# Mutating a minibinder against a Patulibacter sigma-70 domain protein

The surface covered by this binder was built from two separate stretches of the target chain. One offered leucine and isoleucine beside a few acidic side chains, and the other mixed tryptophan, proline and cysteine with several arginines. The target was an RNA polymerase sigma factor 70 region 4 type 2 domain-containing protein from Patulibacter, possibly just one domain of it.

Target sequence: MAGRERWNEQLMAREVTVDEAAALLPWPQREALALLADGELGYSEIAGITGASRGSVARTVVAARIGIADRMGGTHVADELGRECWAAAIQIAAAIDGESWAIDGRLAAHRERCPRCRAAERGLEQATRACEAWRPDPPRPGWRERTLRRCGAGGIGRST

The starting binder, 63 residues long: MDKEVLRLLKKVVPDNSPAEIVILYRKLAKKYGEKELIRAVKKIKSEEEKIKYLKKLIKELFQ

Here is the predicted structure of the unmutated complex.
Amino acid sequence: MAGRERWNEQLMAREVTVDEAAALLPWPQREALALLADGELGYSEIAGITGASRGSVARTVVAARIGIADRMGGTHVADELGRECWAAAIQIAAAIDGESWAIDGRLAAHRERCPRCRAAERGLEQATRACEAWRPDPPRPGWRERTLRRCGAGGIGRST
Amino acid sequence: MDKEVLRLLKKVVPDNSPAEIVILYRKLAKKYGEKELIRAVKKIKSEEEKIKYLKKLIKELFQ
């Protein structure tokens, strides 16, 4: 039973799916993940679309991914991270996303010594994999209907 | 992605989020061809007529 067969543990606990975890994110975080989903947009493009800075996008991506990993795993990694951990997490997420990001040697040393940073790194990698397998819908329901209303998609007669 | 077409789409559907506008752009580009879309919009003289054109394409996209 122990170690080789995990189905009993799965029956005792319901895992949060990536869809459920993403639905609980603040919508700016969900938006950033949706824009990253195809791999065609980098941080600079997302910043331009949203009117944010590139640094703000990087922070939002980290918050979104750690938030997903925490909800999927039942953990509280985000609550335990200090300023140096957050700075290191941004550098890690940028590397995962293929973004050029300034390397601070002090953060590299901190990252190697800090168990919280290692937990954040595992969470970032977990969420990245989960989001690659998941193609998110638009952030808000009803966007097709809102779009058509703006395009004058009314019936003939216009009496209604 | 063409910045002018995106700017115009923001004016067509200002209630949509940035992500929703990017998704709309990608769907239009897929249906009509991105180069063809950009070229057609560029040929139109006035911004108001560009917007009317994009509204027409969006309606066709969802039909």

All structures and binding effects here were model predictions, and experiments might show something different. Each round mutated the working design, meaning the best one so far, and was compared with it.

## Round 1: E20D/L24A/F62Y

Put simply, E20D/L24A/F62Y made the binder stick less tightly in the prediction. All three original residues had touched the target's W143. E20, in binder helix 2, also formed salt bridges with target R140 and R146, while F62, in helix 4, lay against R144, T147 and L148. The variant could not be placed reliably. Shorter side chains at 20 and 24 or the new hydroxyl at 62 could each have been responsible, and none was kept.

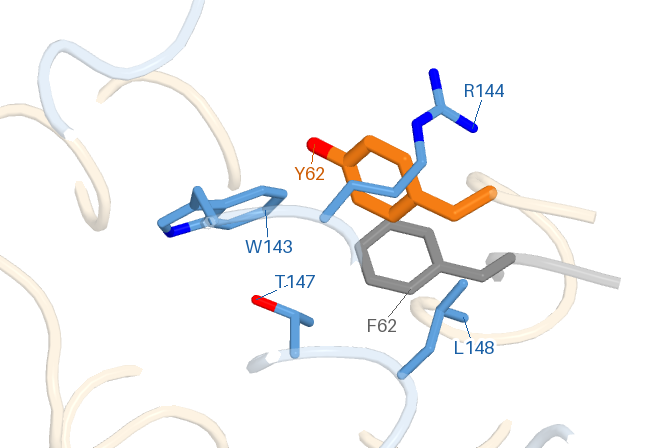
F62Y beside W143, R144, T147 and L148, with the old side chain gray, the new one orange and target residues blue, as in every close-up. Here and below, any dashes link polar atoms that lie close in one sampled model; the text goes by what most predictions agree on, which may be fewer bonds.

## Round 2: L24F

With L24F in place, predicted binding fell. The leucine in helix 2 had rested against the target's W143, but the phenylalanine variant had no trustworthy bound structure. A rigid aromatic ring may have been too bulky beside the tryptophan. Leucine stayed.

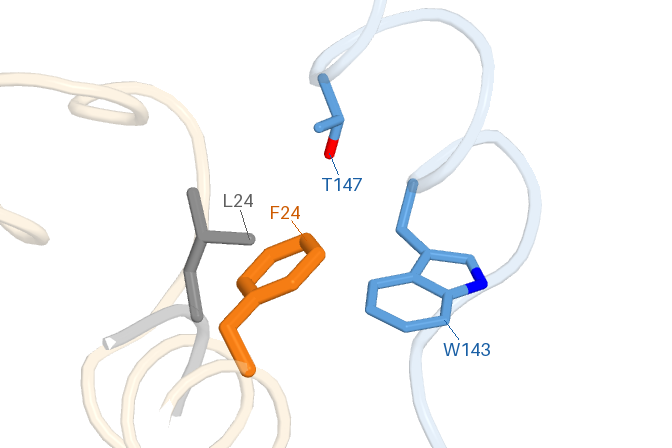
L24F with target residues W143 and T147.

## Round 3: K55I

The computed verdict on K55I was inconsequential. In helix 4, the lysine had hydrogen-bonded to the backbone of target R150 and leaned on C151. Isoleucine kept only the C151 contact, and binder V13 lost touch with R150. Hydrophobic packing perhaps made up for the missing bond, but the mutation was not adopted.

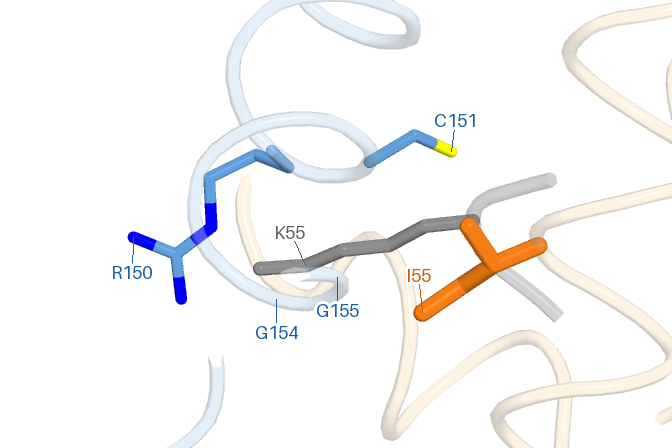
K55I with target residues R150, C151, G154 and G155.

## Round 4: L24V

L24V left the binder sticking about as tightly as before, according to the model. Valine still reached the target's W143, although binder K27 no longer did. Together with round 2, this suggested that position 24 tolerated a smaller aliphatic side chain more readily than a large ring. The working design was unchanged.

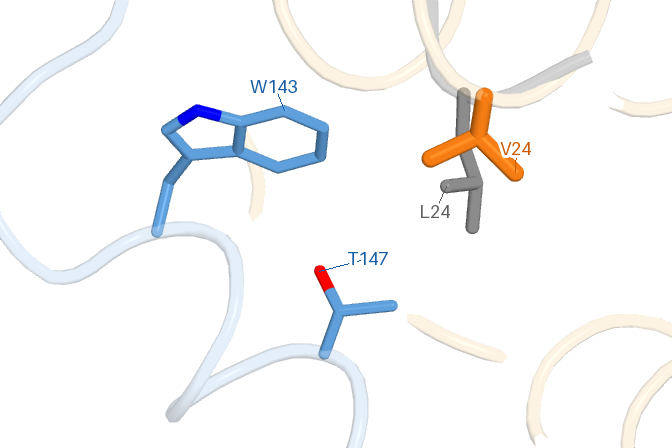
L24V with target residues W143 and T147.

## Round 5: E20Y

With E20Y, computed binding dropped. Glutamate had paired with the target's R140 and R146 while lying against W143, and the tyrosine variant's position on the target was uncertain. Trading a negative charge for a neutral ring probably left those arginines without their partner. E20 was retained.

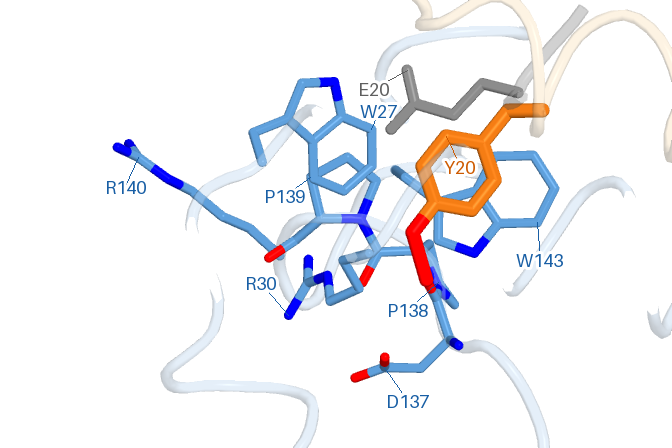
E20Y with target residues including P138, R140 and W143.

## Round 6: A19P

A19P was predicted to be highly beneficial. Near the start of helix 2, alanine had touched target L35, and proline reached both L35 and E31. Elsewhere on the binder, P18 gained contact with L35, I21 met target I49, and K10 hydrogen-bonded to the I49 backbone, while L24 left W143.

Proline often fits well in a helix's first turn, and here it may have settled the helix against the hydrophobic L35/I49 patch. This variant became the working design.

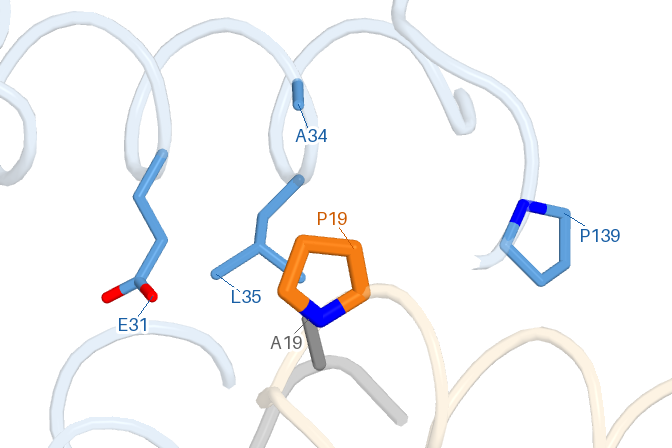
A19P with target residues E31, A34, L35 and P139.

## Round 7: R7K/S17T/F62M

Put simply, R7K/S17T/F62M tightened the modelled binding. Position 7, in helix 1, had no lasting target contact either way, and loop position 17 only grazed target R140 before and after. Methionine at 62 kept phenylalanine's contacts with target W143, R144, T147 and L148, and its backbone added a hydrogen bond to R144. Binder V13 lost its contact with R150.

A flexible methionine may have fitted this site more easily, though its effect was not separated from the others. All three mutations were carried forward.

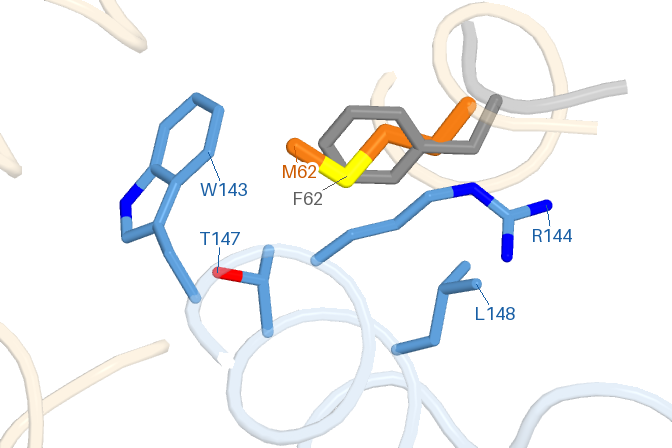
F62M with target residues W143, R144, T147 and L148.

## Round 8: P18K

With P18K in place, predicted binding fell sharply. At the head of helix 2, the proline had nestled among target E31, L35, I49 and T50. The lysine variant yielded no dependable complex. In this sequence, with proline also at 19, a long charged side chain may have been unable to replace that compact fit. The mutation was dropped.

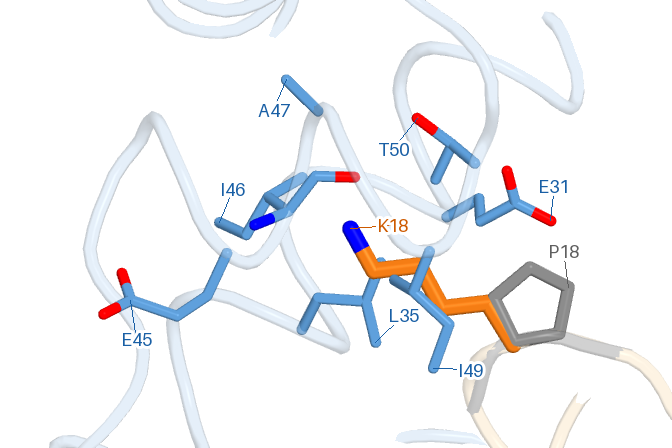
P18K laid onto the earlier design's pose, with target residues including E31, L35, I49 and T50.

## Round 9: P18K/P19A/Y53F

The model's verdict on P18K/P19A/Y53F was beneficial, and the binder shifted on the target. K18 kept only I49 from proline's former contacts, while A19 touched target E31 and L35 as P19 had. Position 53, in helix 4, made no persistent contact as either residue.

In the new arrangement, binder V13 met target R150, E20 met P138 and V22 met I49. Binder M1 and K3 left target L41 and E45, and K10 lost its bond to the I49 backbone.

The lysine that had fared so badly alone was therefore acceptable in this company. Restoring alanine at 19 may have freed the helix to resettle, but Y53F could also have contributed. This became the working design.

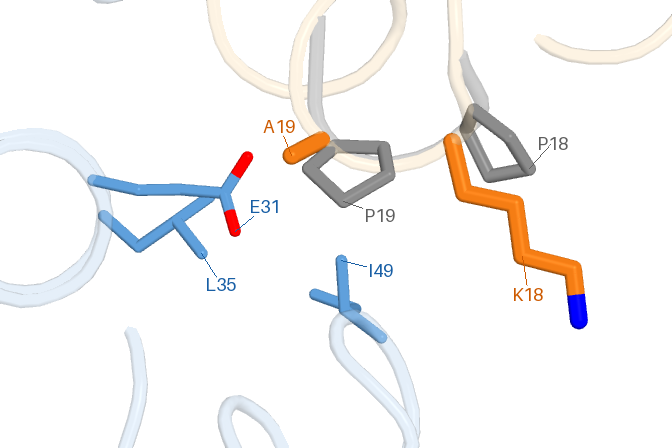
P18K and P19A with target residues E31, L35 and I49, the old binder laid onto the new pose.

## Round 10: N16I/R26M/M62I

N16I/R26M/M62I was expected to make the binder stick much less tightly. Loop residue N16 had only brushed target R140, W143 and T147, whereas M62 had sat against W143, R144, T147 and L148. R26, in helix 2, had hydrogen-bonded to the target backbone at A34, L35 and A37 and touched D38.

The model could not settle on a placement for the variant. Methionine cannot reproduce arginine's hydrogen bonds, making R26M a plausible cause, though either isoleucine might also have hurt. The set was discarded.

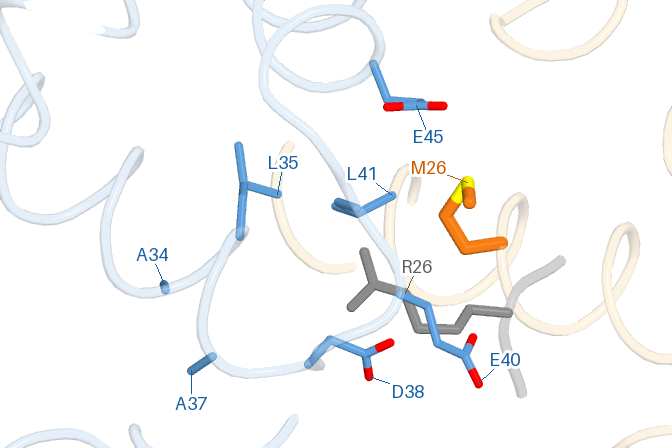
R26M with target residues including A34, L35, A37 and D38.

## Round 11: V22I

With V22I in place, computed binding stayed about level. Both side chains sat against target L35 and I49 from helix 2, though binder R26 lost its contact with D38 in the variant. The patch apparently had room for an extra methylene without rewarding it. Valine stayed.

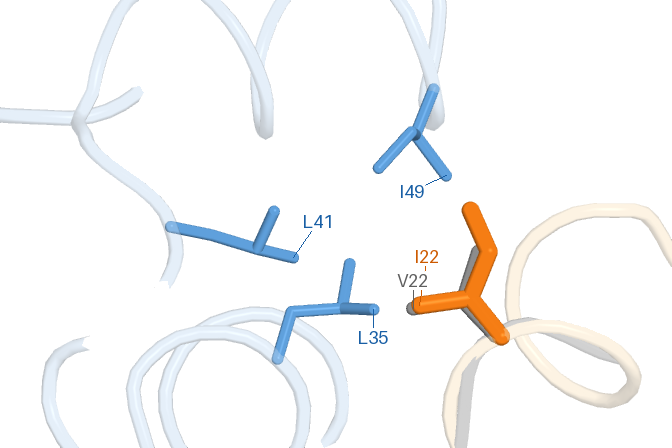
V22I with target residues L35, L41 and I49.

## Round 12: E20G

E20G came out as strongly detrimental in the prediction, and the variant had no reliable docking position. Glycine removed the side chain that had lain along target P138 and W143 and paired with R140 and R146. It may also have loosened helix 2. Since both glycine and tyrosine fared worse, the charge probably mattered, and E20 remained.

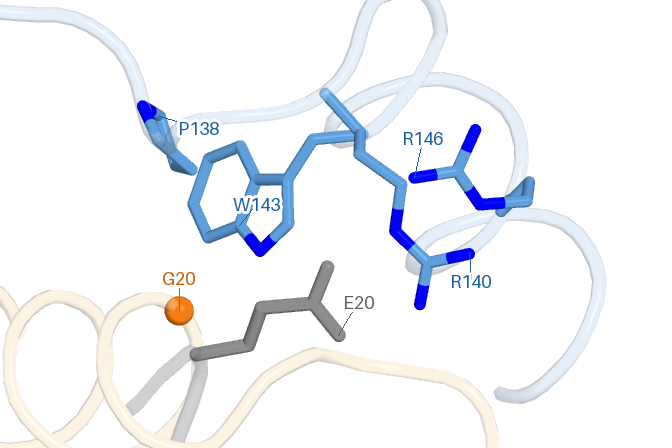
E20G with target residues P138, R140, W143 and R146.

## Round 13: I58K

Put simply, I58K greatly weakened the predicted grip. The isoleucine in helix 4 had touched target C151, and with lysine the bound arrangement became uncertain. A positive charge was probably a poor match for a nonpolar contact on an arginine-rich helix, and it may have disturbed the binder's own packing. Isoleucine was kept.

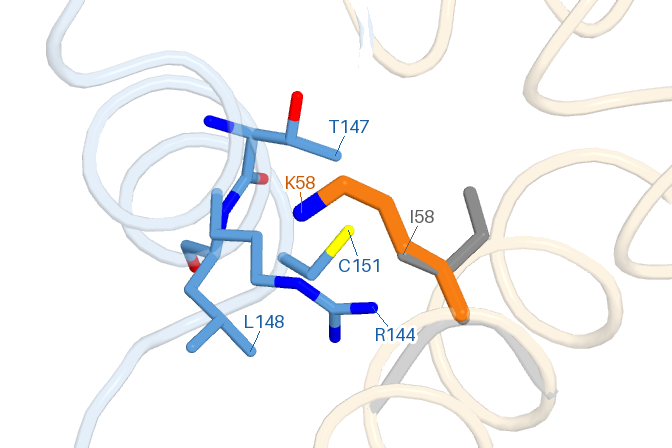
I58K laid onto the earlier design's pose, with target residues R144, T147, L148 and C151.

## Round 14: D15S/K52S/K55V

With D15S/K52S/K55V, modelled binding fell steeply. In the loop, serine preserved the hydrogen bond from D15's backbone to target R140 but lost the salt bridge with R150. Valine at 55 still touched target C151 but gave up the bond to R150's backbone. Position 52, in helix 4, had no regular target contact either way, and binder R26 slipped off D38.

Losing polar links to R150 from both sides may explain the drop, although no mutation was isolated. None was carried forward.

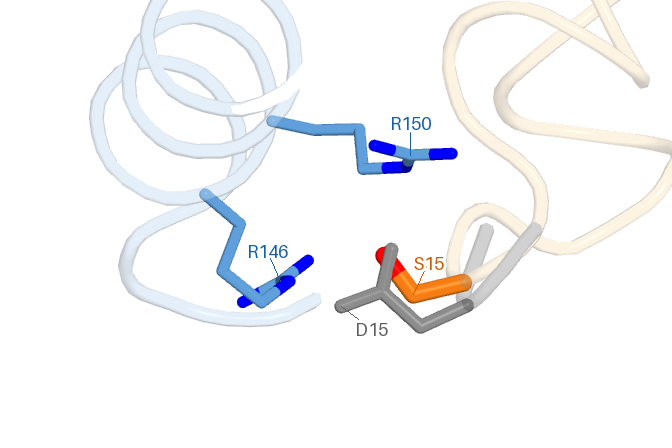
D15S with target residues R146 and R150.

## Round 15: R26G

The computed verdict on R26G was heavily detrimental. Arginine's hydrogen bonds to the target backbone at A34, L35 and A37 vanished, as did its packing against L35 and D38. Binder K27 also stopped resting on target D137. This single mutation supported the suspicion from round 10 that R26 anchored helix 2, though glycine may have destabilized the helix too. R26 stayed.

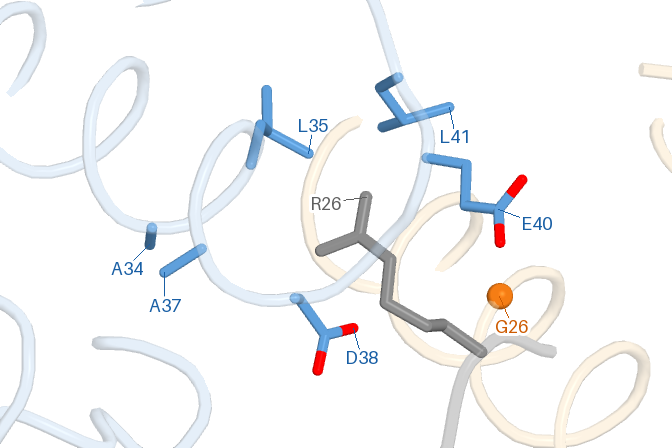
R26G with target residues A34, L35, A37, D38, E40 and L41.

## Round 16: V13I/N16E/K59E

V13I/N16E/K59E made the binder stick far less tightly in the model. In the loop, I13 kept valine's contacts with target T147 and R150, and E16 formed new salt bridges with R140 and R146. In helix 4, E59 held on to target C151 but lost L148.

Binder E20, R26 and M62 gained contacts with target R140, E40 and R144, respectively. However, R26 lost its bond to the L35 backbone, and binder K27 lost its bond to R135's backbone and its packing against D137. The contacts did not clearly explain so large a drop, though E16 may have competed with E20 for the same arginines. The working design stood.

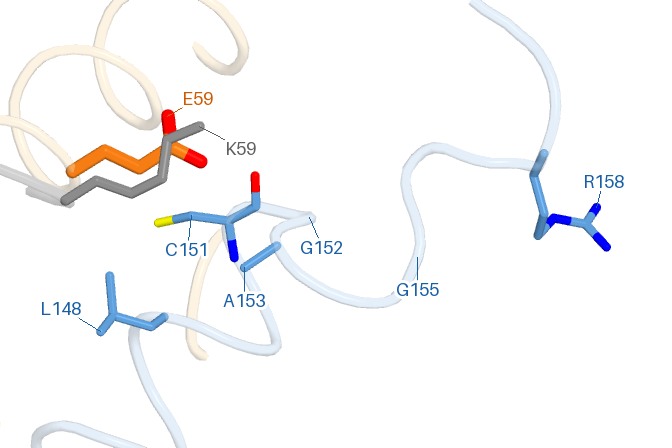
K59E with target residues including L148, C151 and R158.

## Round 17: K55T

With K55T in place, predicted binding dropped a long way. Threonine touched target C151 and I156 but lacked lysine's bond to the R150 backbone. Binder V13 left R150, and K27 lost its bond to target R135, along with a potentially repulsive approach to R144.

Isoleucine had given up the same R150 bond without a clear penalty in round 3. Threonine may have offered too little hydrophobic surface to compensate, or the bond may have mattered more in the shifted pose. Lysine was retained.

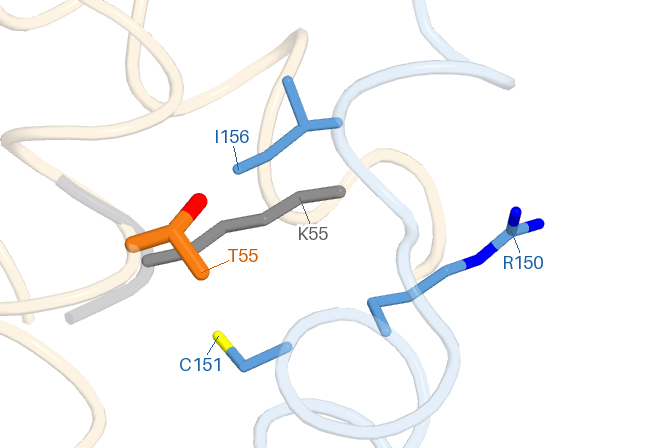
K55T with target residues R150, C151 and I156.

## Round 18: P14I/K27Q/I58T

P14I/K27Q/I58T was judged very detrimental by the model. Loop position 14 still touched target R150, and T58 still touched C151. In helix 2, K27 had formed a salt bridge with target D137, bonded to the R135 backbone and rested on W143, whereas glutamine merely skimmed W143.

Binder T17 and E20 gained contacts with target R140 and P139, but V13 left R150, L24 left W143 and R26 lost its bond to L35. Losing K27's interactions likely outweighed relieving its repulsion with R144, although the other mutations could have shared the blame. The set was not kept.

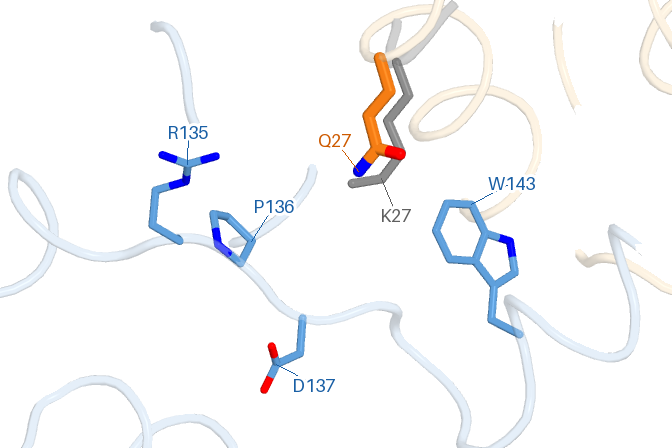
K27Q with target residues R135, P136, D137 and W143.

## The final design

The best design came from round 9 and was predicted to bind far better than the start, with a confidently modelled interface. It carried R7K/S17T/P18K/Y53F/F62M, with position 19 back at alanine.

Final sequence: MDKEVLKLLKKVVPDNTKAEIVILYRKLAKKYGEKELIRAVKKIKSEEEKIKFLKKLIKELMQ

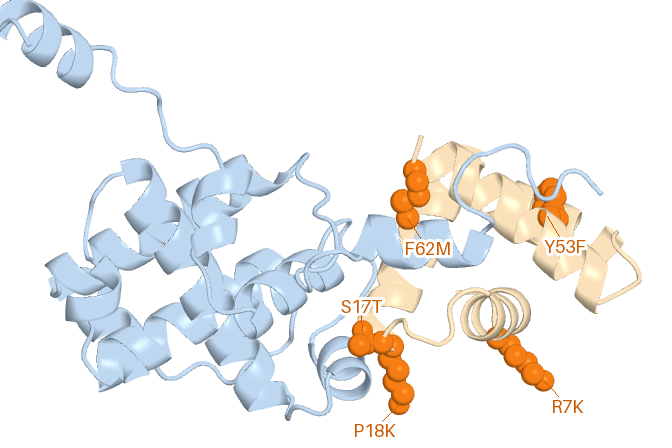
The final complex, with the target pale blue, the binder pale orange and side chains that differ from the start shown as orange spheres.

## What this target wants

The predictions favored a helix 2 held by well-matched charged side chains: glutamate at binder position 20 for target R140 and R146, and arginine at 26 for the backbone around A34 to A37. Binder D15 and K27, paired with target R150 and D137, also looked worth keeping, though they were only changed alongside other residues. Lysine was the safest choice at 55, where it bonded to the target backbone.

Between those polar contacts, the model preferred modest hydrophobic side chains. Valine or isoleucine at 22 suited the target's L35/I49 patch, leucine or valine at 24 suited W143, and isoleucine at 58 suited C151. Methionine at 62 lay against W143, T147 and L148 in the best design. Positions 18 and 19 were best chosen together, since lysine at 18 was favored only when accompanied by A19 and F53.

The predictions argued against aromatic rings at 20 or 24, glycine at 20 or 26, lysine at 58 and threonine at 55. They also gave no reason to chase extra salt bridges at the expense of the contacts already holding helix 2.